The binder covers a patch of loops on a cupredoxin domain-containing protein from Myxococcia, where polar and acidic side chains lie beside exposed leucine and methionine. The binder is a 67-residue minibinder that meets this surface with two helices. All structures and binding effects here come from computation rather than measurement.

Target sequence: MTIAQRLGAIALLTLVSACKAQPAQTPAPGPATVTAPANGRVEIRVDDQGYHPSTIRAAAGSSLTLVFRRVDALNCGDKVKFPALNNLERDLPVGQAVEVPVTVPASGALAFTCGMGMYRGSVVVQ

Starting binder: PLALIIAYRRTLRRLDMTYMYYQFVRRQYYGGGREETRDKYRALRRKYRSMRREARAMRREVLAALA

The predicted pose of the binder on its target:
Amino acid sequence: MTIAQRLGAIALLTLVSACKAQPAQTPAPGPATVTAPANGRVEIRVDDQGYHPSTIRAAAGSSLTLVFRRVDALNCGDKVKFPALNNLERDLPVGQAVEVPVTVPASGALAFTCGMGMYRGSVVVQ
Amino acid sequence: PLALIIAYRRTLRRLDMTYMYYQFVRRQYYGGGREETRDKYRALRRKYRSMRREARAMRREVLAALA
Repeated sequence: MTIAQRLGAIALLTLVSACKAQPAQTPAPGPATVTAPANGRVEIRVDDQGYHPSTIRAAAGSSLTLVFRRVDALNCGDKVKFPALNNLERDLPVGQAVEVPVTVPASGALAFTCGMGMYRGSVVVQ
Repeated sequence: PLALIIAYRRTLRRLDMTYMYYQFVRRQYYGGGREETRDKYRALRRKYRSMRREARAMRREVLAALA
């Protein structure tokens, strides 16, 4: 083994050790509350902690498309339910975008939850 | 160390949520579970144990950063 191979191996181990010293990838999750964009499409990440964002502000009577993207398996997030929409329910497979068109109510909020109700989200009237 | 503390709190929240779901699936398994429920229960137990180890490691890092 040449000296260059030994130095290369040490450098690789150091980089791996530095990665291990940061066991959590903790980027900012994005804001918990967003205003619906002009195109009405709202991306919602579903992970082990719930919905991101969990609150969407929108004008009364407007049309939105909620785009659910589930990133973690083995949690409550395998379904999303809308109690006020006659318990509308959609499966959320990991890695698949699931679009849910909704109309913002005249007042109050439109709630959505996971299968057990552990995750809570809402579309609230501006 | 503010970023580390924030990351740790998020990991604890993930752990708590995963534990509640794990207990729900565990009850289904012991309540006459099928083979499908058994596999989910075992996978979820492994996931929970792994997250618990991660949380313990992060706690040690937080305490070291505050020392």

Each candidate makes replacements in the working design, the best binder so far, and is compared with it.

## Candidate 1

In R14K+T18F+F24Y, all on the first helix, Arg14 forms a salt bridge with the target's Asp48, Thr18 grazes that aspartate, and Phe24 rests on the target's Met116. After these replacements, predicted affinity is much lower. Phe18 reaches the target's Leu74, the binder shifts, and neither Lys14 nor the binder's Lys47 bridges to Asp48. Losing those charge pairs may explain the drop.

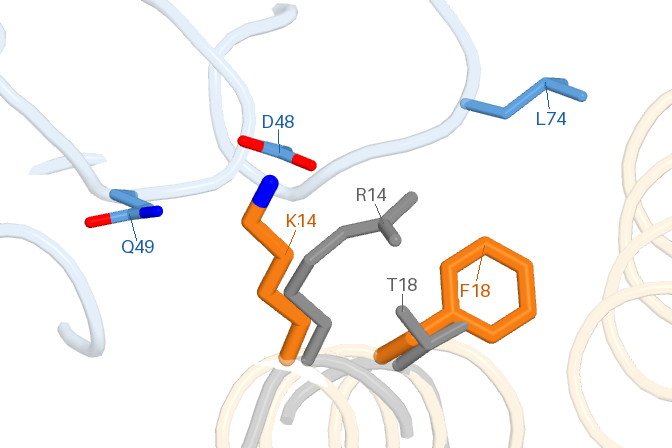
R14K and T18F near the target's Asp48, Gln49 and Leu74, with old side chains gray, new ones orange and target residues blue. Here and below, any dashes link polar atoms that lie close in one sampled model; the description keeps to bonds found in a majority of the models.

## Candidate 2

Met20 lies against the target's Met118. When M20L is applied, binding should stay about the same. Leucine keeps the contact, suggesting that either hydrophobic side chain serves.

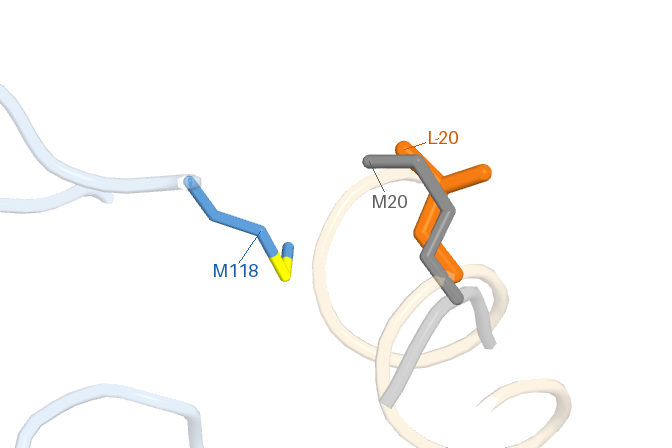
M20L beside the target's Met118.

## Candidate 3

R14S+M17V+K47Y removes both basic partners of the target's Asp48, along with Met17, which touches the target's Met118 and Tyr119. The prediction is greatly weakened binding. No reliable bound arrangement emerges, plausibly because charge pairing and hydrophobic bulk go together.

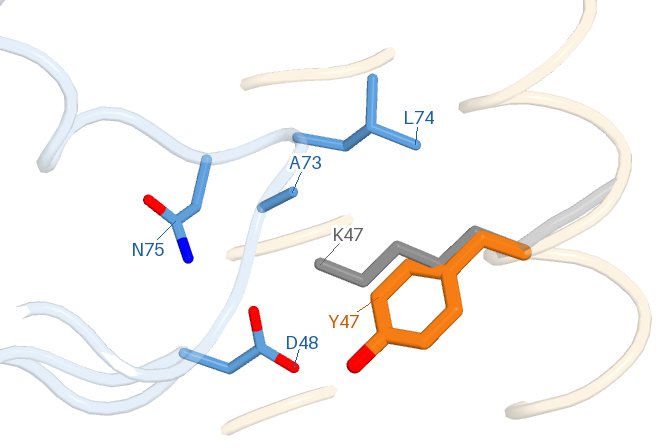
K47Y overlaid on the earlier pose, near the target's Asp48, Ala73, Leu74 and Asn75.

## Candidate 4

Y8I+M17R+E61A changes Met17 again, plus Tyr8, which has no lasting target contact, and Glu61, which brushes the target's Pro23. Against the working design, this variant loses on predicted affinity. Arg17 keeps the target's Met118 but not Tyr119, and the binder's Lys47 loses its salt bridge as the pose moves. A charge may suit this hydrophobic spot poorly.

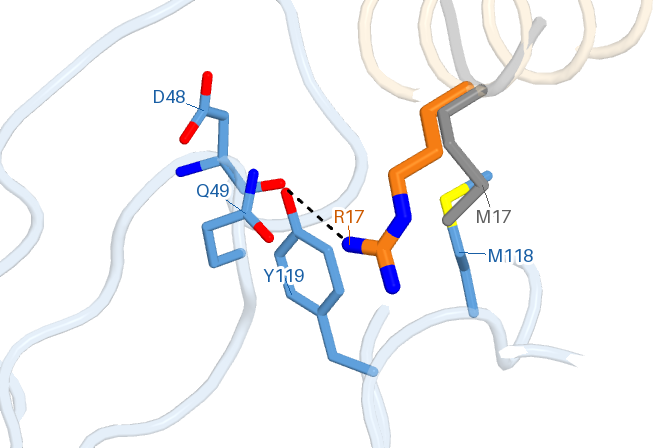
M17R among the target's Asp48, Gln49, Met118 and Tyr119.

## Candidate 5

E61K reverses the charge of the second-helix residue that skims the target's Pro23. Afterward, computed affinity is essentially the same. Lys61 finds no stable partner, so the position appears peripheral.

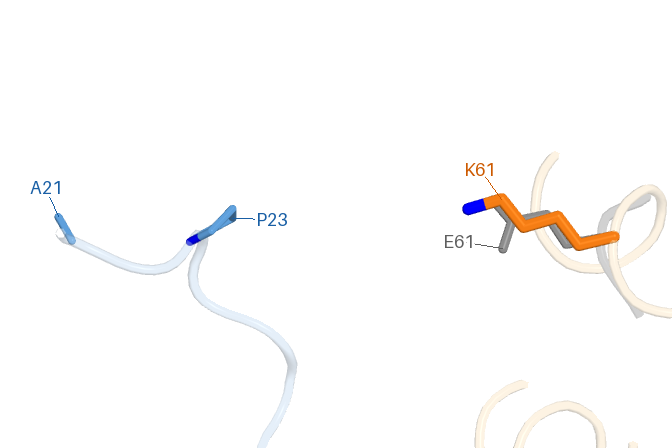
E61K near the target's Ala21 and Pro23.

## Candidate 6

In A7G+L44F+E54D, Leu44 sits against the target's Leu74, while Ala7 grazes the target's Thr26 and Glu54 its Pro23 and Ala24. When these are applied, binding should weaken sharply. The binder cannot be placed with confidence. Phenylalanine may crowd Leu74, and glycine and aspartate both tend to destabilize helices.

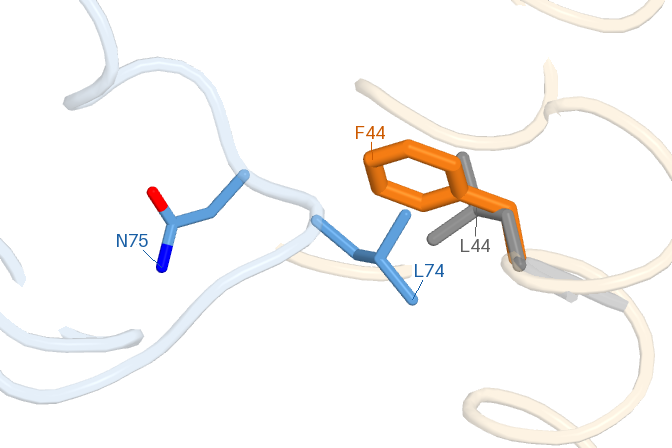
L44F overlaid on the earlier pose, by the target's Leu74 and Asn75.

## Candidate 7

Y21H replaces a first-helix tyrosine that spans the target's Leu74, Asn75, Cys76, Met116 and Met118. The model calls binding weakened. His21 retains only Asn75 and Met116, and the binder moves. The smaller, more polar ring probably cannot fill the space between these loops.

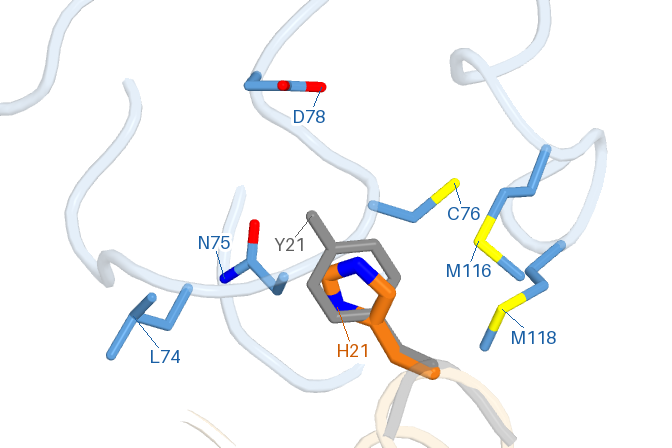
Y21H amid the target's Leu74, Asn75, Cys76, Met116 and Met118.

## Candidate 8

Y21R+K40N changes the same tyrosine and Lys40, which lightly touches the target's Leu74. Against the working design, the variant loses heavily on predicted affinity. No dependable pose is found. A flexible, charged arginine is probably a poor substitute for the ring, though its effect is not isolated.

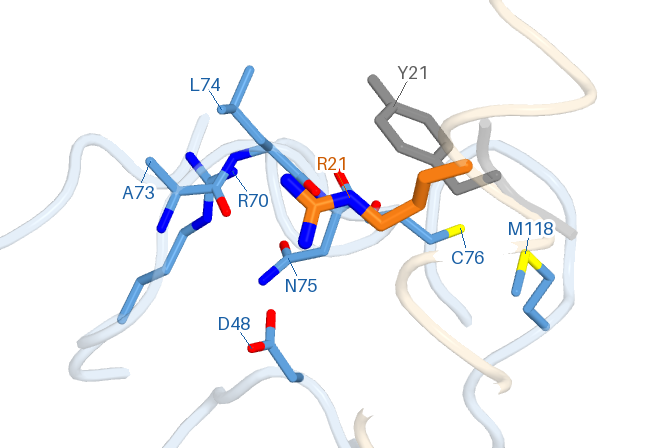
Y21R overlaid on the earlier pose, near the target's Leu74, Asn75, Cys76 and Met118.

## Candidate 9

M17F puts a ring where methionine meets the target's Met118 and Tyr119. After this replacement, predicted affinity is higher, and the candidate becomes the working design. Phe17 keeps both contacts and adds the target's Gln49, which the binder's Arg10 also reaches in the adjusted pose. A broad, rigid ring seems to connect neighboring loops better.

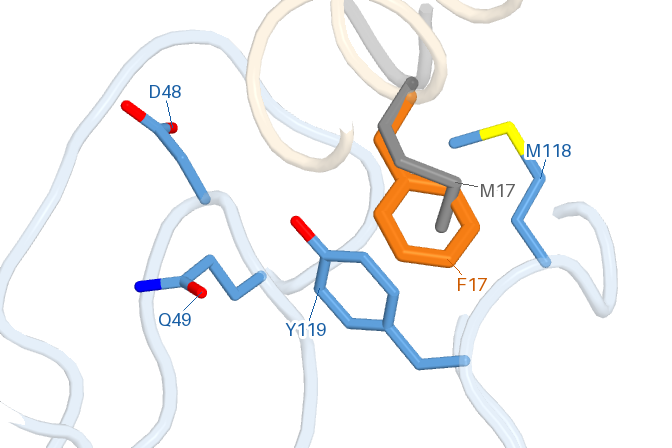
M17F with the target's Gln49, Met118 and Tyr119.

## Candidate 10

F17V shrinks the side chain now touching the target's Gln49, Met118 and Tyr119. When it is applied, binding should weaken greatly. Val17 loses Gln49 and the pose shifts. Hydrophobicity alone appears insufficient, since valine is short and also less comfortable in a helix.

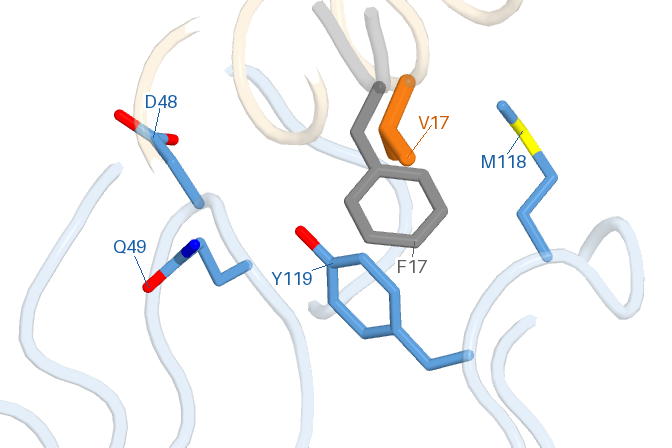
F17V with the target's Gln49, Met118 and Tyr119.

## Candidate 11

In D16R+F24H+M51I, Asp16 has no steady partner, Phe24 contacts the target's Met116, and Met51 leans on the target's Asp48. The prediction is improved binding, so all three replacements carry forward. The binder resettles with His24 still on Met116, Ile51 only grazing Asp48 and Arg16 unengaged. These contacts do not explain the gain.

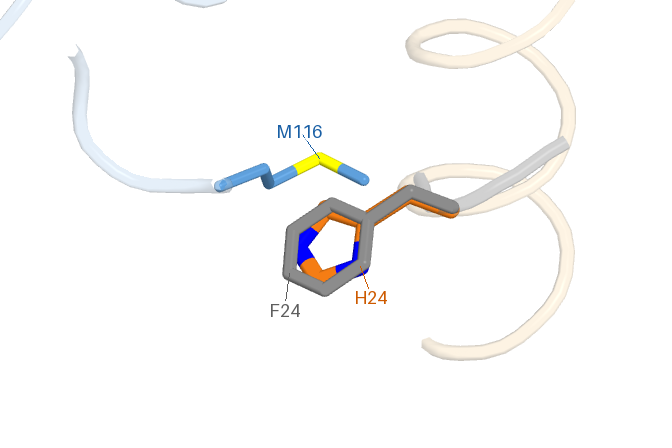
F24H beside the target's Met116.

## Candidate 12

In R10N+R14M+K40D, Arg10 lies along the target's Ala28, Pro29 and Gln49, Arg14 touches its Asp48 and Gln49, and Lys40 skims its Leu74 and Asp78. Against the working design, the variant loses on computed affinity. Met14 keeps its partners, but Asn10 only brushes Gln49, and the binder's Lys47 no longer rests on Leu74. Shorter reach at position 10 and added negative charge near an acidic surface may both contribute.

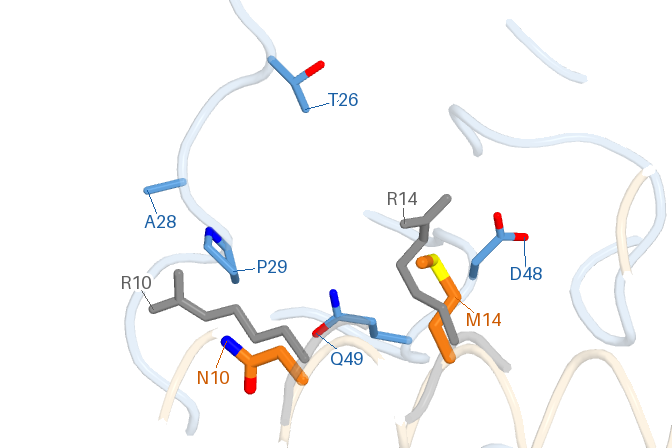
R14M and R10N near the target's Ala28, Pro29, Asp48 and Gln49.

## Candidate 13

R10Q+R13F+F17M changes Arg10, Arg13 and Phe17, which all touch the target's Gln49, with Arg13 hydrogen bonding to its backbone. After these replacements, predicted affinity is lower. Phe13 stays on Gln49 without that bond, Gln10 makes only faint contact, and Met17 loses Gln49. Undoing the earlier gain at position 17 probably accounts for part of this.

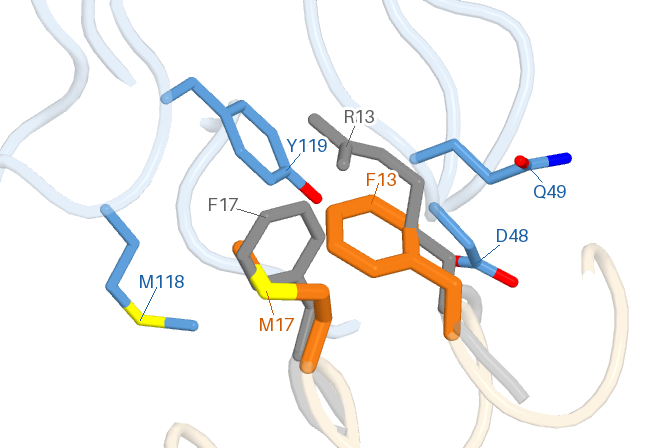
F17M and R13F around the target's Gln49, Met118 and Tyr119.

## Candidate 14

F17Y+L44I adds a hydroxyl to the ring on the target's Gln49, Met118 and Tyr119, and reshapes the leucine on its Leu74. When both are applied, binding should remain much the same. Each position keeps its partners despite a shifted pose, so similar size and character seem sufficient.

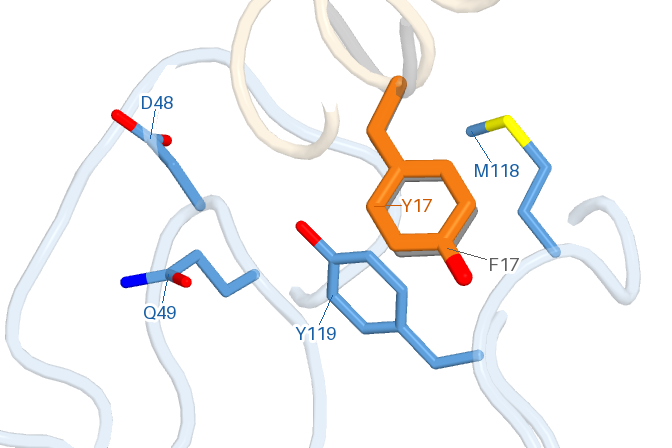
F17Y with the target's Gln49, Met118 and Tyr119.

## Candidate 15

K47E alters a second-helix lysine that bridges to the target's Asp48, hydrogen bonds to the backbone of its Ala73 and Leu74, and lies against Leu74. The model calls binding greatly weakened. Glu47 retains only a faint touch on Leu74. Glutamate cannot donate those hydrogen bonds and probably repels Asp48.

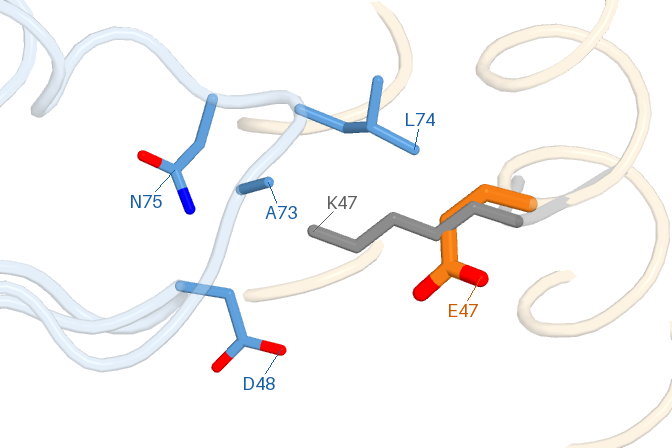
K47E facing the target's Asp48, Ala73 and Leu74.

## Candidate 16

Y21R+L44F replaces Tyr21 and Leu44, which both contact the target's Leu74. Against the working design, the variant loses by a wide margin on predicted affinity. Phe44 still meets Leu74, but Arg21 gives up the target's Leu74 and Cys76 as the binder moves. This again suggests that position 21 needs a large ring, although Phe44 may share the blame.

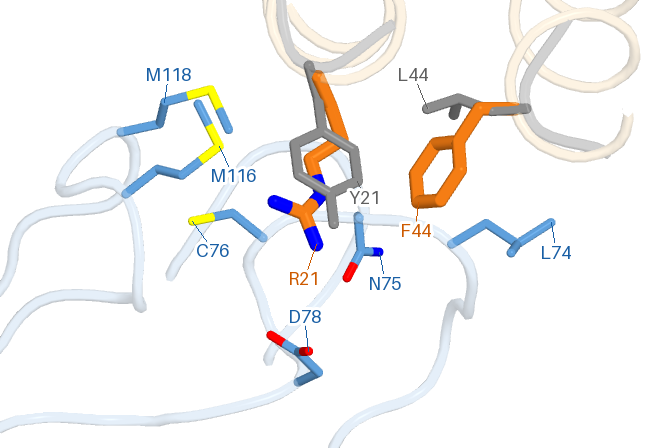
Y21R and L44F near the target's Leu74, Asn75, Cys76, Met116 and Met118.

## Candidate 17

R13L+Y21W replaces the arginine bonded to the backbone of the target's Gln49 and enlarges the ring between its Leu74 and Met118. Afterward, expected affinity is about the same. Trp21 keeps all the tyrosine's partners, and Leu13 touches Gln49 without a hydrogen bond. That bond may be dispensable, unless the two replacements offset each other.

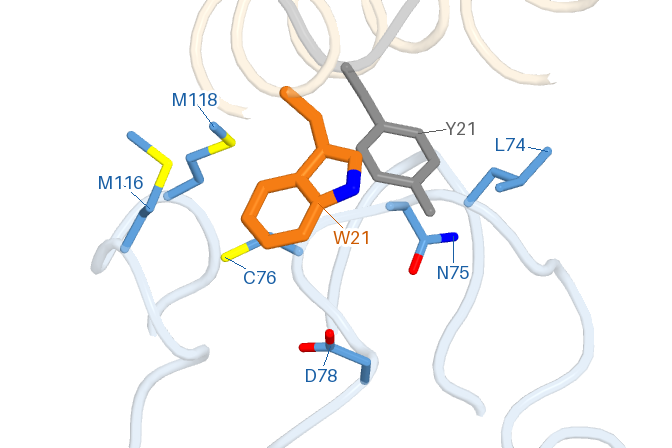
Y21W amid the target's Leu74, Asn75, Cys76, Met116 and Met118.

## Candidate 18

R13I+R14A removes Arg13, on the target's Gln49, and Arg14, which touches its Asp48 and Gln49 but no longer forms a salt bridge. When these are applied, binding should strengthen, and both are kept. Ile13 and Ala14 maintain the packing, while the binder's Arg10 gains a backbone hydrogen bond with Gln49. Compact side chains may let the helix settle against this loop, though neither replacement is tested alone.

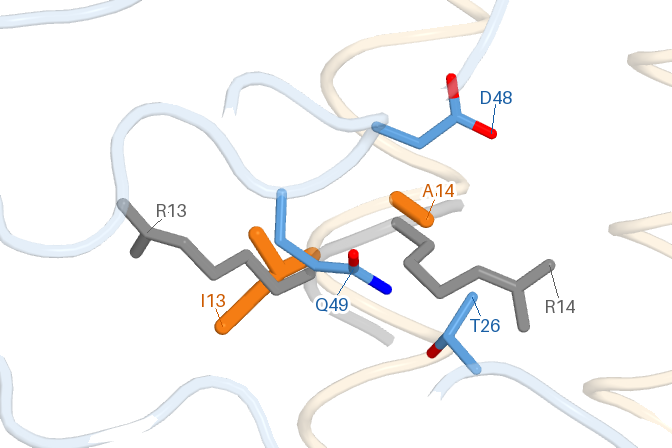
R14A and R13I near the target's Thr26, Asp48 and Gln49.

## The resulting design

Candidate 18 is the best overall, carrying R13I+R14A+D16R+M17F+F24H+M51I. Its interface is modelled with confidence, and it is predicted to bind far better than the starting design.

Final binder: PLALIIAYRRTLIALRFTYMYYQHVRRQYYGGGREETRDKYRALRRKYRSIRREARAMRREVLAALA

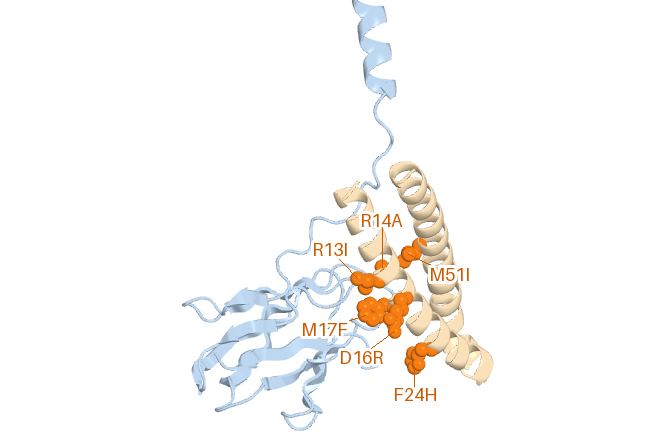
The final complex, with the target pale blue, the binder pale orange and side chains that differ from the start as orange spheres.

## What this target wants

The predictions favor large aromatic side chains at binder positions 17 and 21. Phenylalanine or tyrosine at 17 links the target's Gln49 to Met118 and Tyr119. Tyrosine at 21, or apparently tryptophan, spans the target's Leu74, Asn75, Cys76, Met116 and Met118. They also favor lysine at binder position 47, pairing with the target's Asp48 and the backbone of Ala73 and Leu74.

Around this core, the favored binder has Arg10, compact Ile13 and Ala14 against the target's Gln49, methionine or leucine at 20, a ring such as histidine at 24, and leucine or isoleucine at 44. The predictions argue most directly against valine at 17, histidine at 21 and glutamate at 47. Arginine at 17 or 21, phenylalanine at 44 and shorter residues at 10 also look unfavorable, but appear only alongside other replacements.